Engineer: How does a binder cover exposed hydrocarbon when acidic side chains, which are costly to strip of water, lie right beside it? That is the problem at this site on bacterial 7-carboxy-7-deazaguanine synthase.

The target sequence is MIKINEIFYSLQGESVYAGLPCIFVRLTGCNLRCSWCDTEYSFYNGDYLTLNEIEKKIKSFPSKLVEFTGGEPMLGYEKIKPLIDSLLSEGYTILMETNGTISIKNLDKRVVKIVDYKTVSSGESGKFLLENLKFLDKKDQIKFVVSTKEDFEDLLLFYGSNRENIKCEMLISKVGNSELTHEEIAKMIIDSKINFRYQVQLHKIIWGDKSGV

The starting 93-residue minibinder is MSEEELKAEYKGQVKELKKLRKKARAEHRKIIKNGRYGLVLKVFRGYRRGNRRVINRVKSKEGRKYLRRKAKELSAKLVKDILAMIEEYRAAQ

In silico complex, binder last:
Amino acid sequence: MIKINEIFYSLQGESVYAGLPCIFVRLTGCNLRCSWCDTEYSFYNGDYLTLNEIEKKIKSFPSKLVEFTGGEPMLGYEKIKPLIDSLLSEGYTILMETNGTISIKNLDKRVVKIVDYKTVSSGESGKFLLENLKFLDKKDQIKFVVSTKEDFEDLLLFYGSNRENIKCEMLISKVGNSELTHEEIAKMIIDSKINFRYQVQLHKIIWGDKSGV
Amino acid sequence: MSEEELKAEYKGQVKELKKLRKKARAEHRKIIKNGRYGLVLKVFRGYRRGNRRVINRVKSKEGRKYLRRKAKELSAKLVKDILAMIEEYRAAQ
């Protein structure tokens, strides 16, 4: 039994998979309380489901692209791992979105890892486990959601300090009500001369702040 | 107030911000020389806290806005300096 906030079929709005139909499995619970969290409803709310019930819901949709998210899905990883292993063996593409404050050492290397590195504006910066960088390769991504110039400075210094250990894609997105505009962030990326990928959160354009879409 | 008036009025506080940048630059050089990259963000955040202390002592909202702009300019330069130091140290290995 594992507590699940929601399971739904929609378009992936972020990552290198943006725009593809995707099944989202949102696990209940998070170890962080970020100031701009748009999934606060997933901190406590959910239903206890068996792995078979979760699998049955996933297989009711036509896609083989599944994202495990939450709160913080690594809190429940040991319980959900058998299902992930089964889906991988059946040819599913599995994405895991995590905040990187819990070790991802035991995540199957076939799982596409999307790490949301918490910037200073989140109020949760400084909790990222640097050893997680070892387990990120070319298919994986580190995402930086920025609001302020300070957020951008922090990510520049994070990159500079760790660049020899970063083997994955680096994505920057704007938080919806940020101090910075899309143009300002784009200019800062260009001026940095670092190969950051700017990503507009597609689901925010399509759905706004609606949940379960 | 005009830019010229703000510059004259807050010259002393800008001087304090410049001293904080110089101190932070020296501290970053030391930790980077010793390969202690894990301290870079911690030291930089301490530098920001120092800037906030200088700015927050100013009662004028217009003065604080001016000083925040100056602090941001100095911070951007410090970030460039730190990244250059990291590159230089790694090249020397």

Analyst: The binder lays its second and third helices against a helical stretch of the target, where Leu157 and Phe158 sit near Glu150, Glu153 and Asp154. Every residue we discuss above 100 is the target's, and the rest are the binder's. All structures and binding effects here are computed predictions, not measurements.

Engineer: What does Arg48Ala, in the second helix, do?

Analyst: Predicted affinity is far lower. Arg48 rests against Glu150 and forms a salt bridge with Asp154, and alanine has neither the reach nor the charge to replace it. That explanation is an inference, since the mutant cannot be placed reliably on the target. The starting design remains our baseline, the best so far.

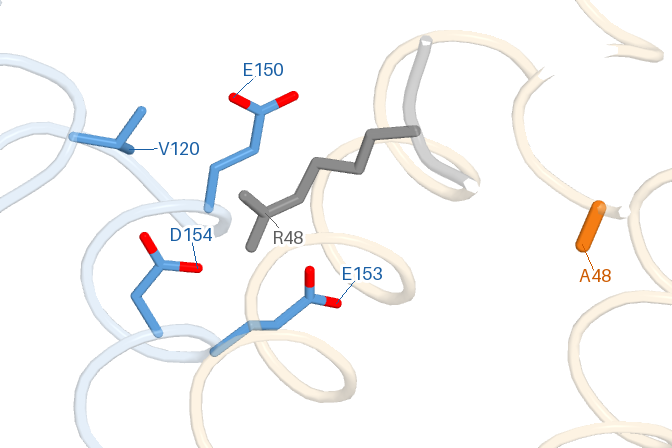
Arg48Ala is laid onto the earlier pose, with the old side chain gray, the new one orange, and target Val120, Glu150, Glu153 and Asp154 blue. Here and below, any dashes link polar atoms that lie close in one sampled model; the description keeps to bonds found in a majority of the models.

Engineer: And Leu41Ser, on the same helix?

Analyst: That swap is predicted to strengthen binding, and it enters the baseline. Leucine lies against Asp154, Leu157 and Phe158, whereas serine only grazes the latter two. Arg45 gives up its salt bridge to Asp154 and meets Gly126, Lys72 reaches Glu150, and Val40 and Phe44 lose touch with Leu157 and Glu153, respectively. The binder may settle differently, but these contacts do not clearly explain the gain.

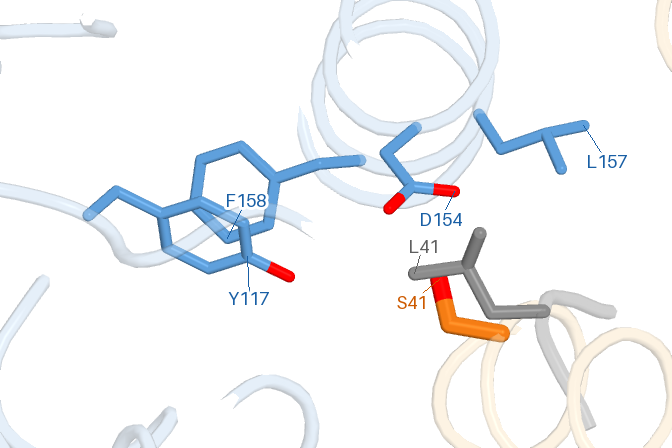
Leu41Ser is shown with target Tyr117, Asp154, Leu157 and Phe158.

Engineer: What about Arg45His, one turn along?

Analyst: Predicted affinity is lower, so arginine stays. Arg45 touches Gly126 in a target loop, and histidine touches neighboring Ser125 instead. Losing positive charge near an acidic surface may be a cost in this setting.

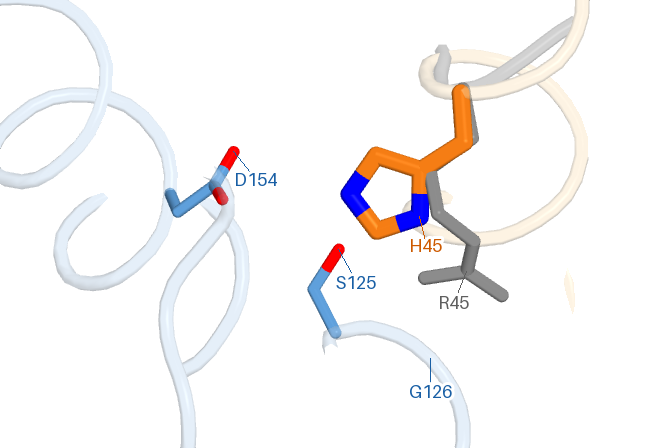
Arg45His appears beside target Ser125, Gly126 and Asp154.

Engineer: Next door, how does Gly46Ala fare?

Analyst: It is predicted to weaken binding and is dropped. Neither residue keeps a steady contact with the target. Lys72 leaves Glu150 for a salt bridge with Glu179, but the cause of the loss is unclear.

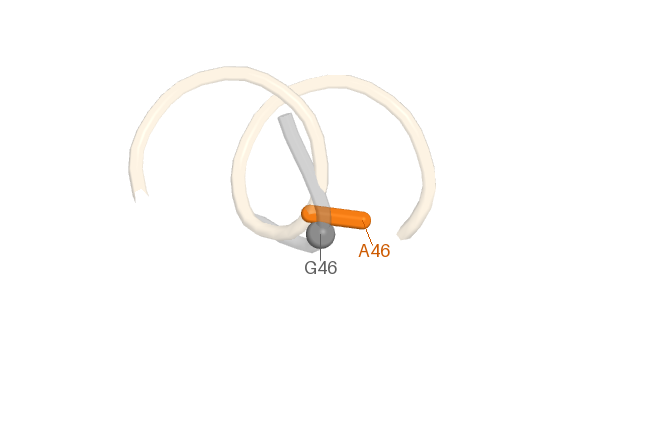
Gly46Ala is shown with no target residue near enough to draw.

Engineer: What happens with Val79Asn, in the third helix?

Analyst: This mutant has lower predicted affinity than the baseline. Valine sits against Glu153 and Leu157. Asparagine keeps both contacts and adds a hydrogen bond to the Glu153 backbone, which probably fails to repay the cost of burying an amide beside leucine. Valine stays.

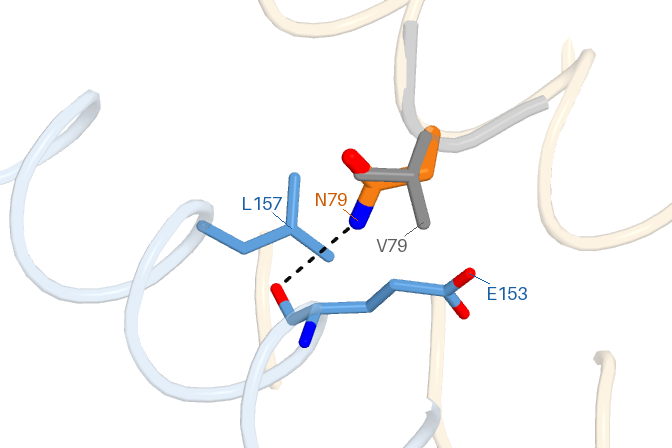
Val79Asn is drawn with target Glu153 and Leu157.

Engineer: And Ile86Lys, farther along that helix?

Analyst: It is predicted to weaken binding greatly, so isoleucine is kept. Ile86 covers Gly160, where the absence of a side chain exposes the target's backbone. A flexible, charged lysine plausibly suits that close approach poorly, though there is no dependable bound structure to inspect.

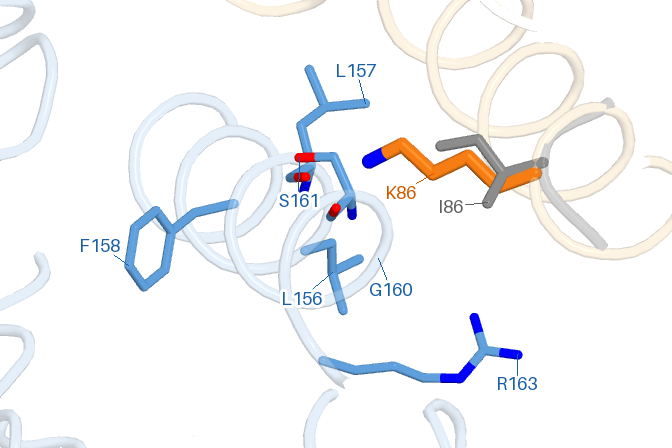
Ile86Lys is overlaid on the earlier pose near target Leu157, Gly160, Ser161 and Arg163.

Engineer: Suppose Phe44Tyr and Arg48Ala come together in the second helix.

Analyst: Predicted affinity is much lower, and neither is kept. Phe44 lies against Leu157; tyrosine retains that, adds contact with Glu153 and Asp154, and hydrogen-bonds to Glu153. In this baseline, Arg48 touches Val120, hydrogen-bonds to the Glu150 backbone and forms salt bridges with Glu153 and Asp154, while alanine merely brushes Glu150. Given its effect alone, Arg48Ala is the likely cause, and tyrosine cannot be judged separately.

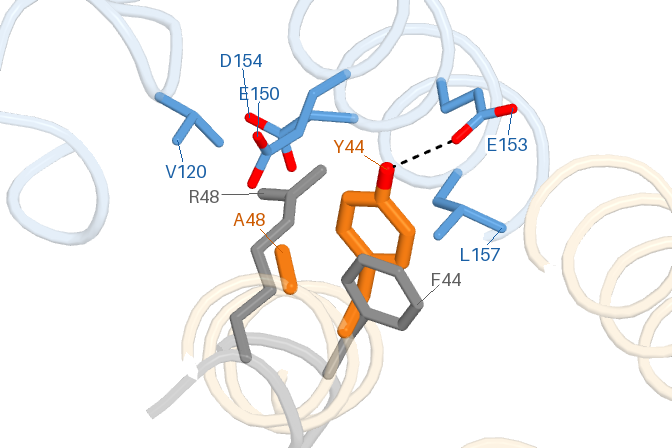
Phe44Tyr and Arg48Ala are shown with target Val120, Glu150, Glu153, Asp154 and Leu157.

Engineer: How about Ile82Val with Arg90Ala, in the third helix?

Analyst: The pair is predicted to weaken binding, leaving the baseline as it is. Either residue at 82 contacts Leu157. Arg90 hydrogen-bonds to the backbone of Gly160 and Ser161, lies along Arg163 despite their like charge, and forms a salt bridge with Glu164. Alanine keeps only a faint touch on Arg163. That looks like the larger loss, although the swaps are not separated.

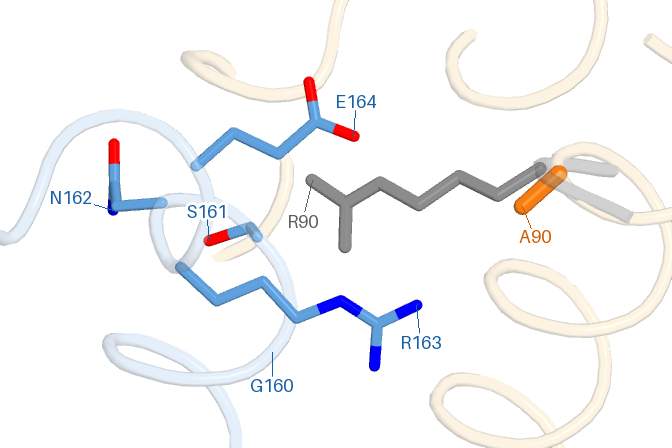
Arg90Ala appears with target Gly160, Ser161, Asn162, Arg163 and Glu164.

Engineer: And Val40Phe in the second helix, with Glu87Gln in the third?

Analyst: Far lower predicted affinity rules that mutant out. In the baseline, Val40 meets Ser161 and Glu87 pairs with the charge of Arg163. Phenylalanine may crowd the interface, and neutral glutamine cannot form a salt bridge. With no trustworthy placement of the mutant, either or both could be responsible.

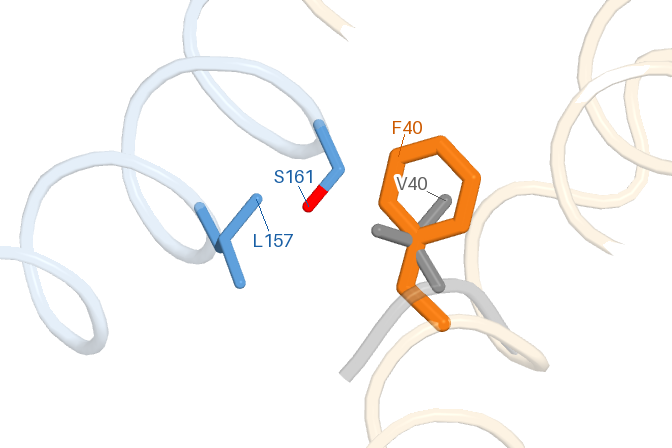
Val40Phe is superimposed on the earlier pose beside target Leu157 and Ser161.

Engineer: What does Tyr37Leu do, early in the second helix?

Analyst: Predicted affinity is higher, making this the new baseline. Both side chains rest on Ser161, and Arg45 now also reaches Ser125. The position apparently needs neither the ring nor its hydroxyl, and the smaller leucine may let the helix sit more comfortably.

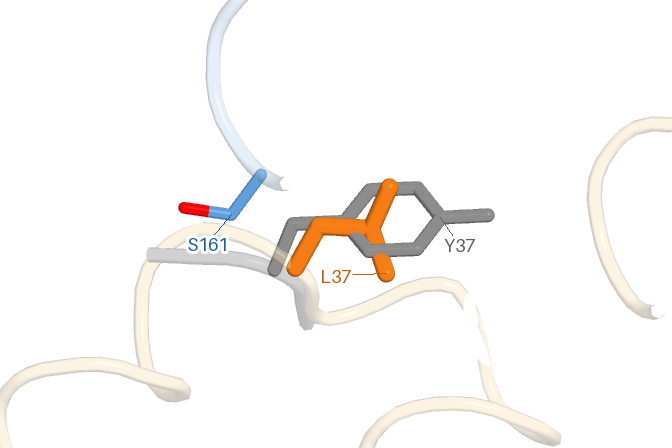
Tyr37Leu is drawn beside target Ser161.

Engineer: From there, what about Arg48Ile?

Analyst: The swap is predicted to weaken binding, so the baseline holds. Isoleucine touches Glu150 but loses arginine's Val120 contact, backbone hydrogen bond and salt bridges to Glu153 and Asp154. Val40 and Phe44 gain contacts, while Lys72, Leu83 and Ile86 lose some. Leaving those acids without a replacement polar partner may be the cost.

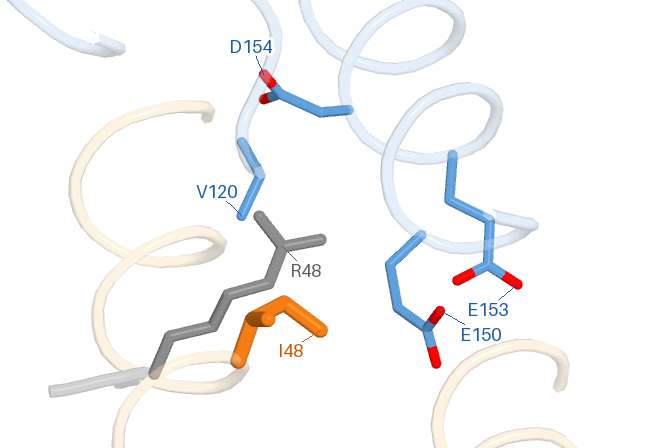
Arg48Ile is shown among target Val120, Glu150, Glu153 and Asp154.

Engineer: Take Leu37Val, Lys72Glu, Leu83Tyr and Ile86Val together, across both helices. What follows?

Analyst: Predicted affinity is far lower, and none carries forward. In the baseline, Leu37 meets Ser161, Lys72 meets Glu150, Leu83 covers Leu156 and Leu157, and Ile86 covers Gly160 and Ser161. Glutamate could repel Glu150, tyrosine could be too bulky, and the valines could leave gaps. The mutant's bound arrangement is uncertain, and no single swap can be blamed.

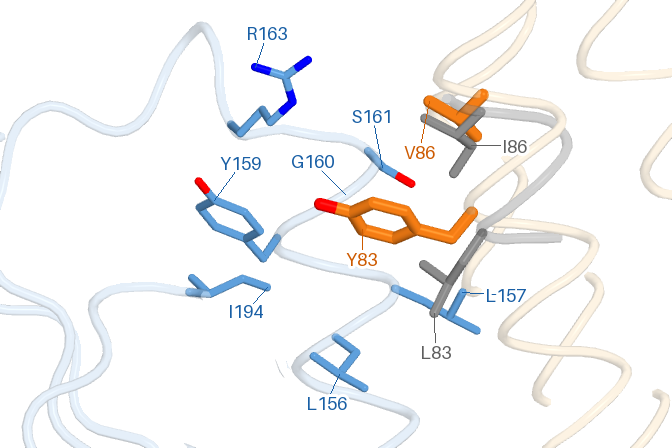
Leu83Tyr and Ile86Val are laid onto the earlier pose near target Leu156, Leu157, Gly160 and Ser161.

Engineer: How does Arg45His do alongside Lys72Ser?

Analyst: Together they are predicted to weaken binding and are set aside. Histidine keeps arginine's contacts with Ser125 and Gly126 and adds a hydrogen bond to Asp154. Serine hydrogen-bonds to Glu150, where lysine simply rests against it. Those bonds may not make up for the positive charge removed.

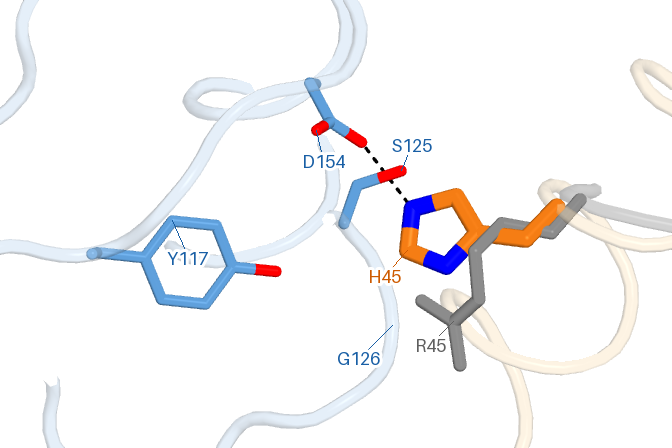
Arg45His appears with target Tyr117, Ser125, Gly126 and Asp154.

Engineer: And Arg45His alongside Arg48Ile?

Analyst: Predicted affinity is higher, and both join the baseline. His45 leaves Gly126, touches Val120 and Ser125, and hydrogen-bonds to Asp154. Ile48 gives up arginine's polar bonds but lies against Val120 and Glu150. Phe44 gains Glu153 and Asp154, while Leu83 loses Leu156. Each swap alone lowers predicted affinity against its own baseline, so they appear to depend on each other. Perhaps histidine gives Asp154 the partner that isoleucine cannot, a service worth little while Arg48 holds that acid.

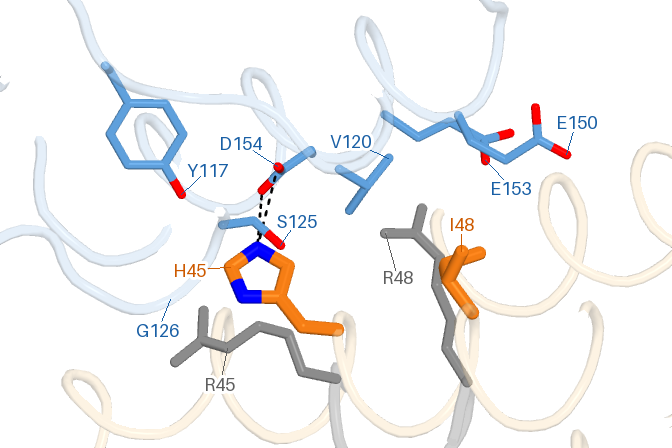
Arg45His and Arg48Ile are drawn with target Val120, Ser125, Glu150, Glu153 and Asp154.

Engineer: What about Lys11Gly in the first helix, combined with Ser41Leu, Lys72Ser and Ser75Arg?

Analyst: This mutant is predicted to strengthen binding and becomes the baseline. In the third helix, Arg75 replaces serine's hydrogen bond to Glu153 with salt bridges to Glu150 and Glu153. Ser72 only skims Lys149, giving up lysine's contact with Glu150 and bridge to Glu179, while Arg52 gains a bridge to Glu150. Leu41 sits against Leu157 and Phe158, which serine hardly reaches, and position 11 has no lasting target contact either way. Better pairing of the acids is a plausible reason, but the credit belongs to the group, especially as serine outperforms leucine at 41 in the starting design.

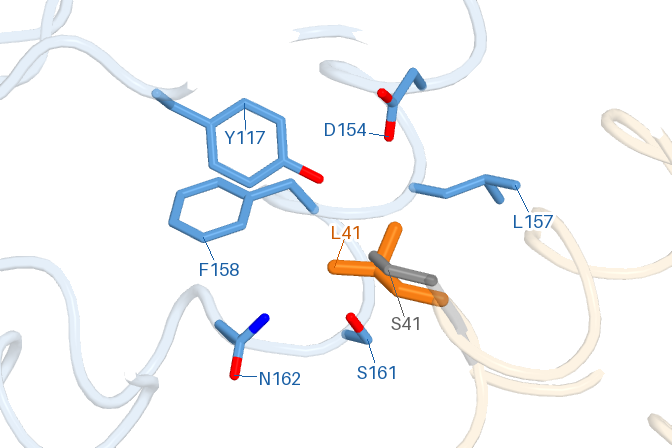
Ser41Leu is shown with target Tyr117, Asp154, Leu157, Phe158, Ser161 and Asn162.

Engineer: What does Leu41Val do on that baseline?

Analyst: Predicted affinity is about the same, so leucine stays. Valine also contacts Leu157 and Phe158, and His45 gains packing against Val120 and Asp154. The position seems tolerant of a shorter side chain.

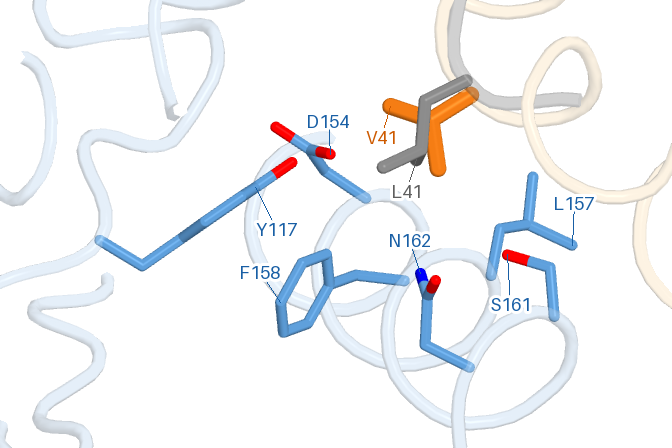
Leu41Val appears with target Tyr117, Asp154, Leu157, Phe158, Ser161 and Asn162.

Engineer: Which design ranks highest overall?

Analyst: The one carrying Lys11Gly, Tyr37Leu, Arg45His, Arg48Ile, Lys72Ser and Ser75Arg, with leucine at 41 as in the start. Its predicted affinity is far higher than the starting design's, and its interface is modelled with confidence.

Its sequence is MSEEELKAEYGGQVKELKKLRKKARAEHRKIIKNGRLGLVLKVFHGYIRGNRRVINRVKSKEGRKYLRRKASELRAKLVKDILAMIEEYRAAQ

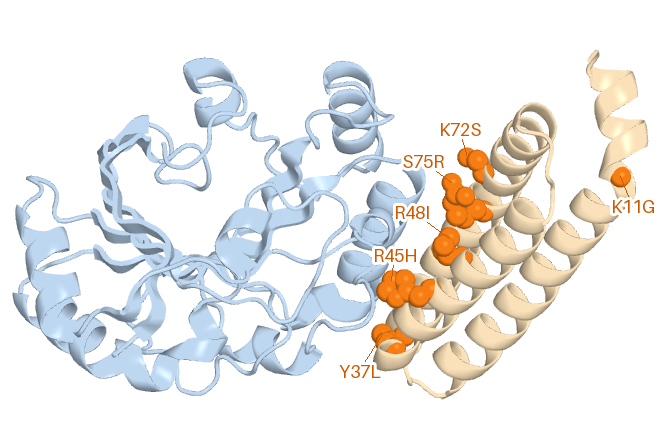
The whole final complex shows the target in pale blue and the binder in pale orange, with side chains that differ from the start as orange spheres.

Engineer: So what does this target want from a binder?

Analyst: The predictions favor a nonpolar center with polar partners around it. Phe44, Val79, Ile82 and Leu83 surround the target's Leu157, joined by the more tolerant position 41. Ile86 covers Gly160 and Ser161, Val40 also meets Ser161, and leucine is preferred to tyrosine at 37. On one side, Arg52 and Arg75 offer positive charge to the Glu150 and Glu153 patch. Asp154 appears to need a polar partner, either Arg48 or, better, His45 with Ile48 beside it. On the other side, Glu87 pairs with Arg163, and Arg90 holds Glu164 and the Gly160 backbone.

The predictions disfavor asparagine at 79, lysine at 86, alanine at 46 or 48, and either half of the His45 and Ile48 pair alone. Bulky rings at 40 or 83 and loss of charge at 87 or 90 also look risky, though that evidence comes only from combined swaps.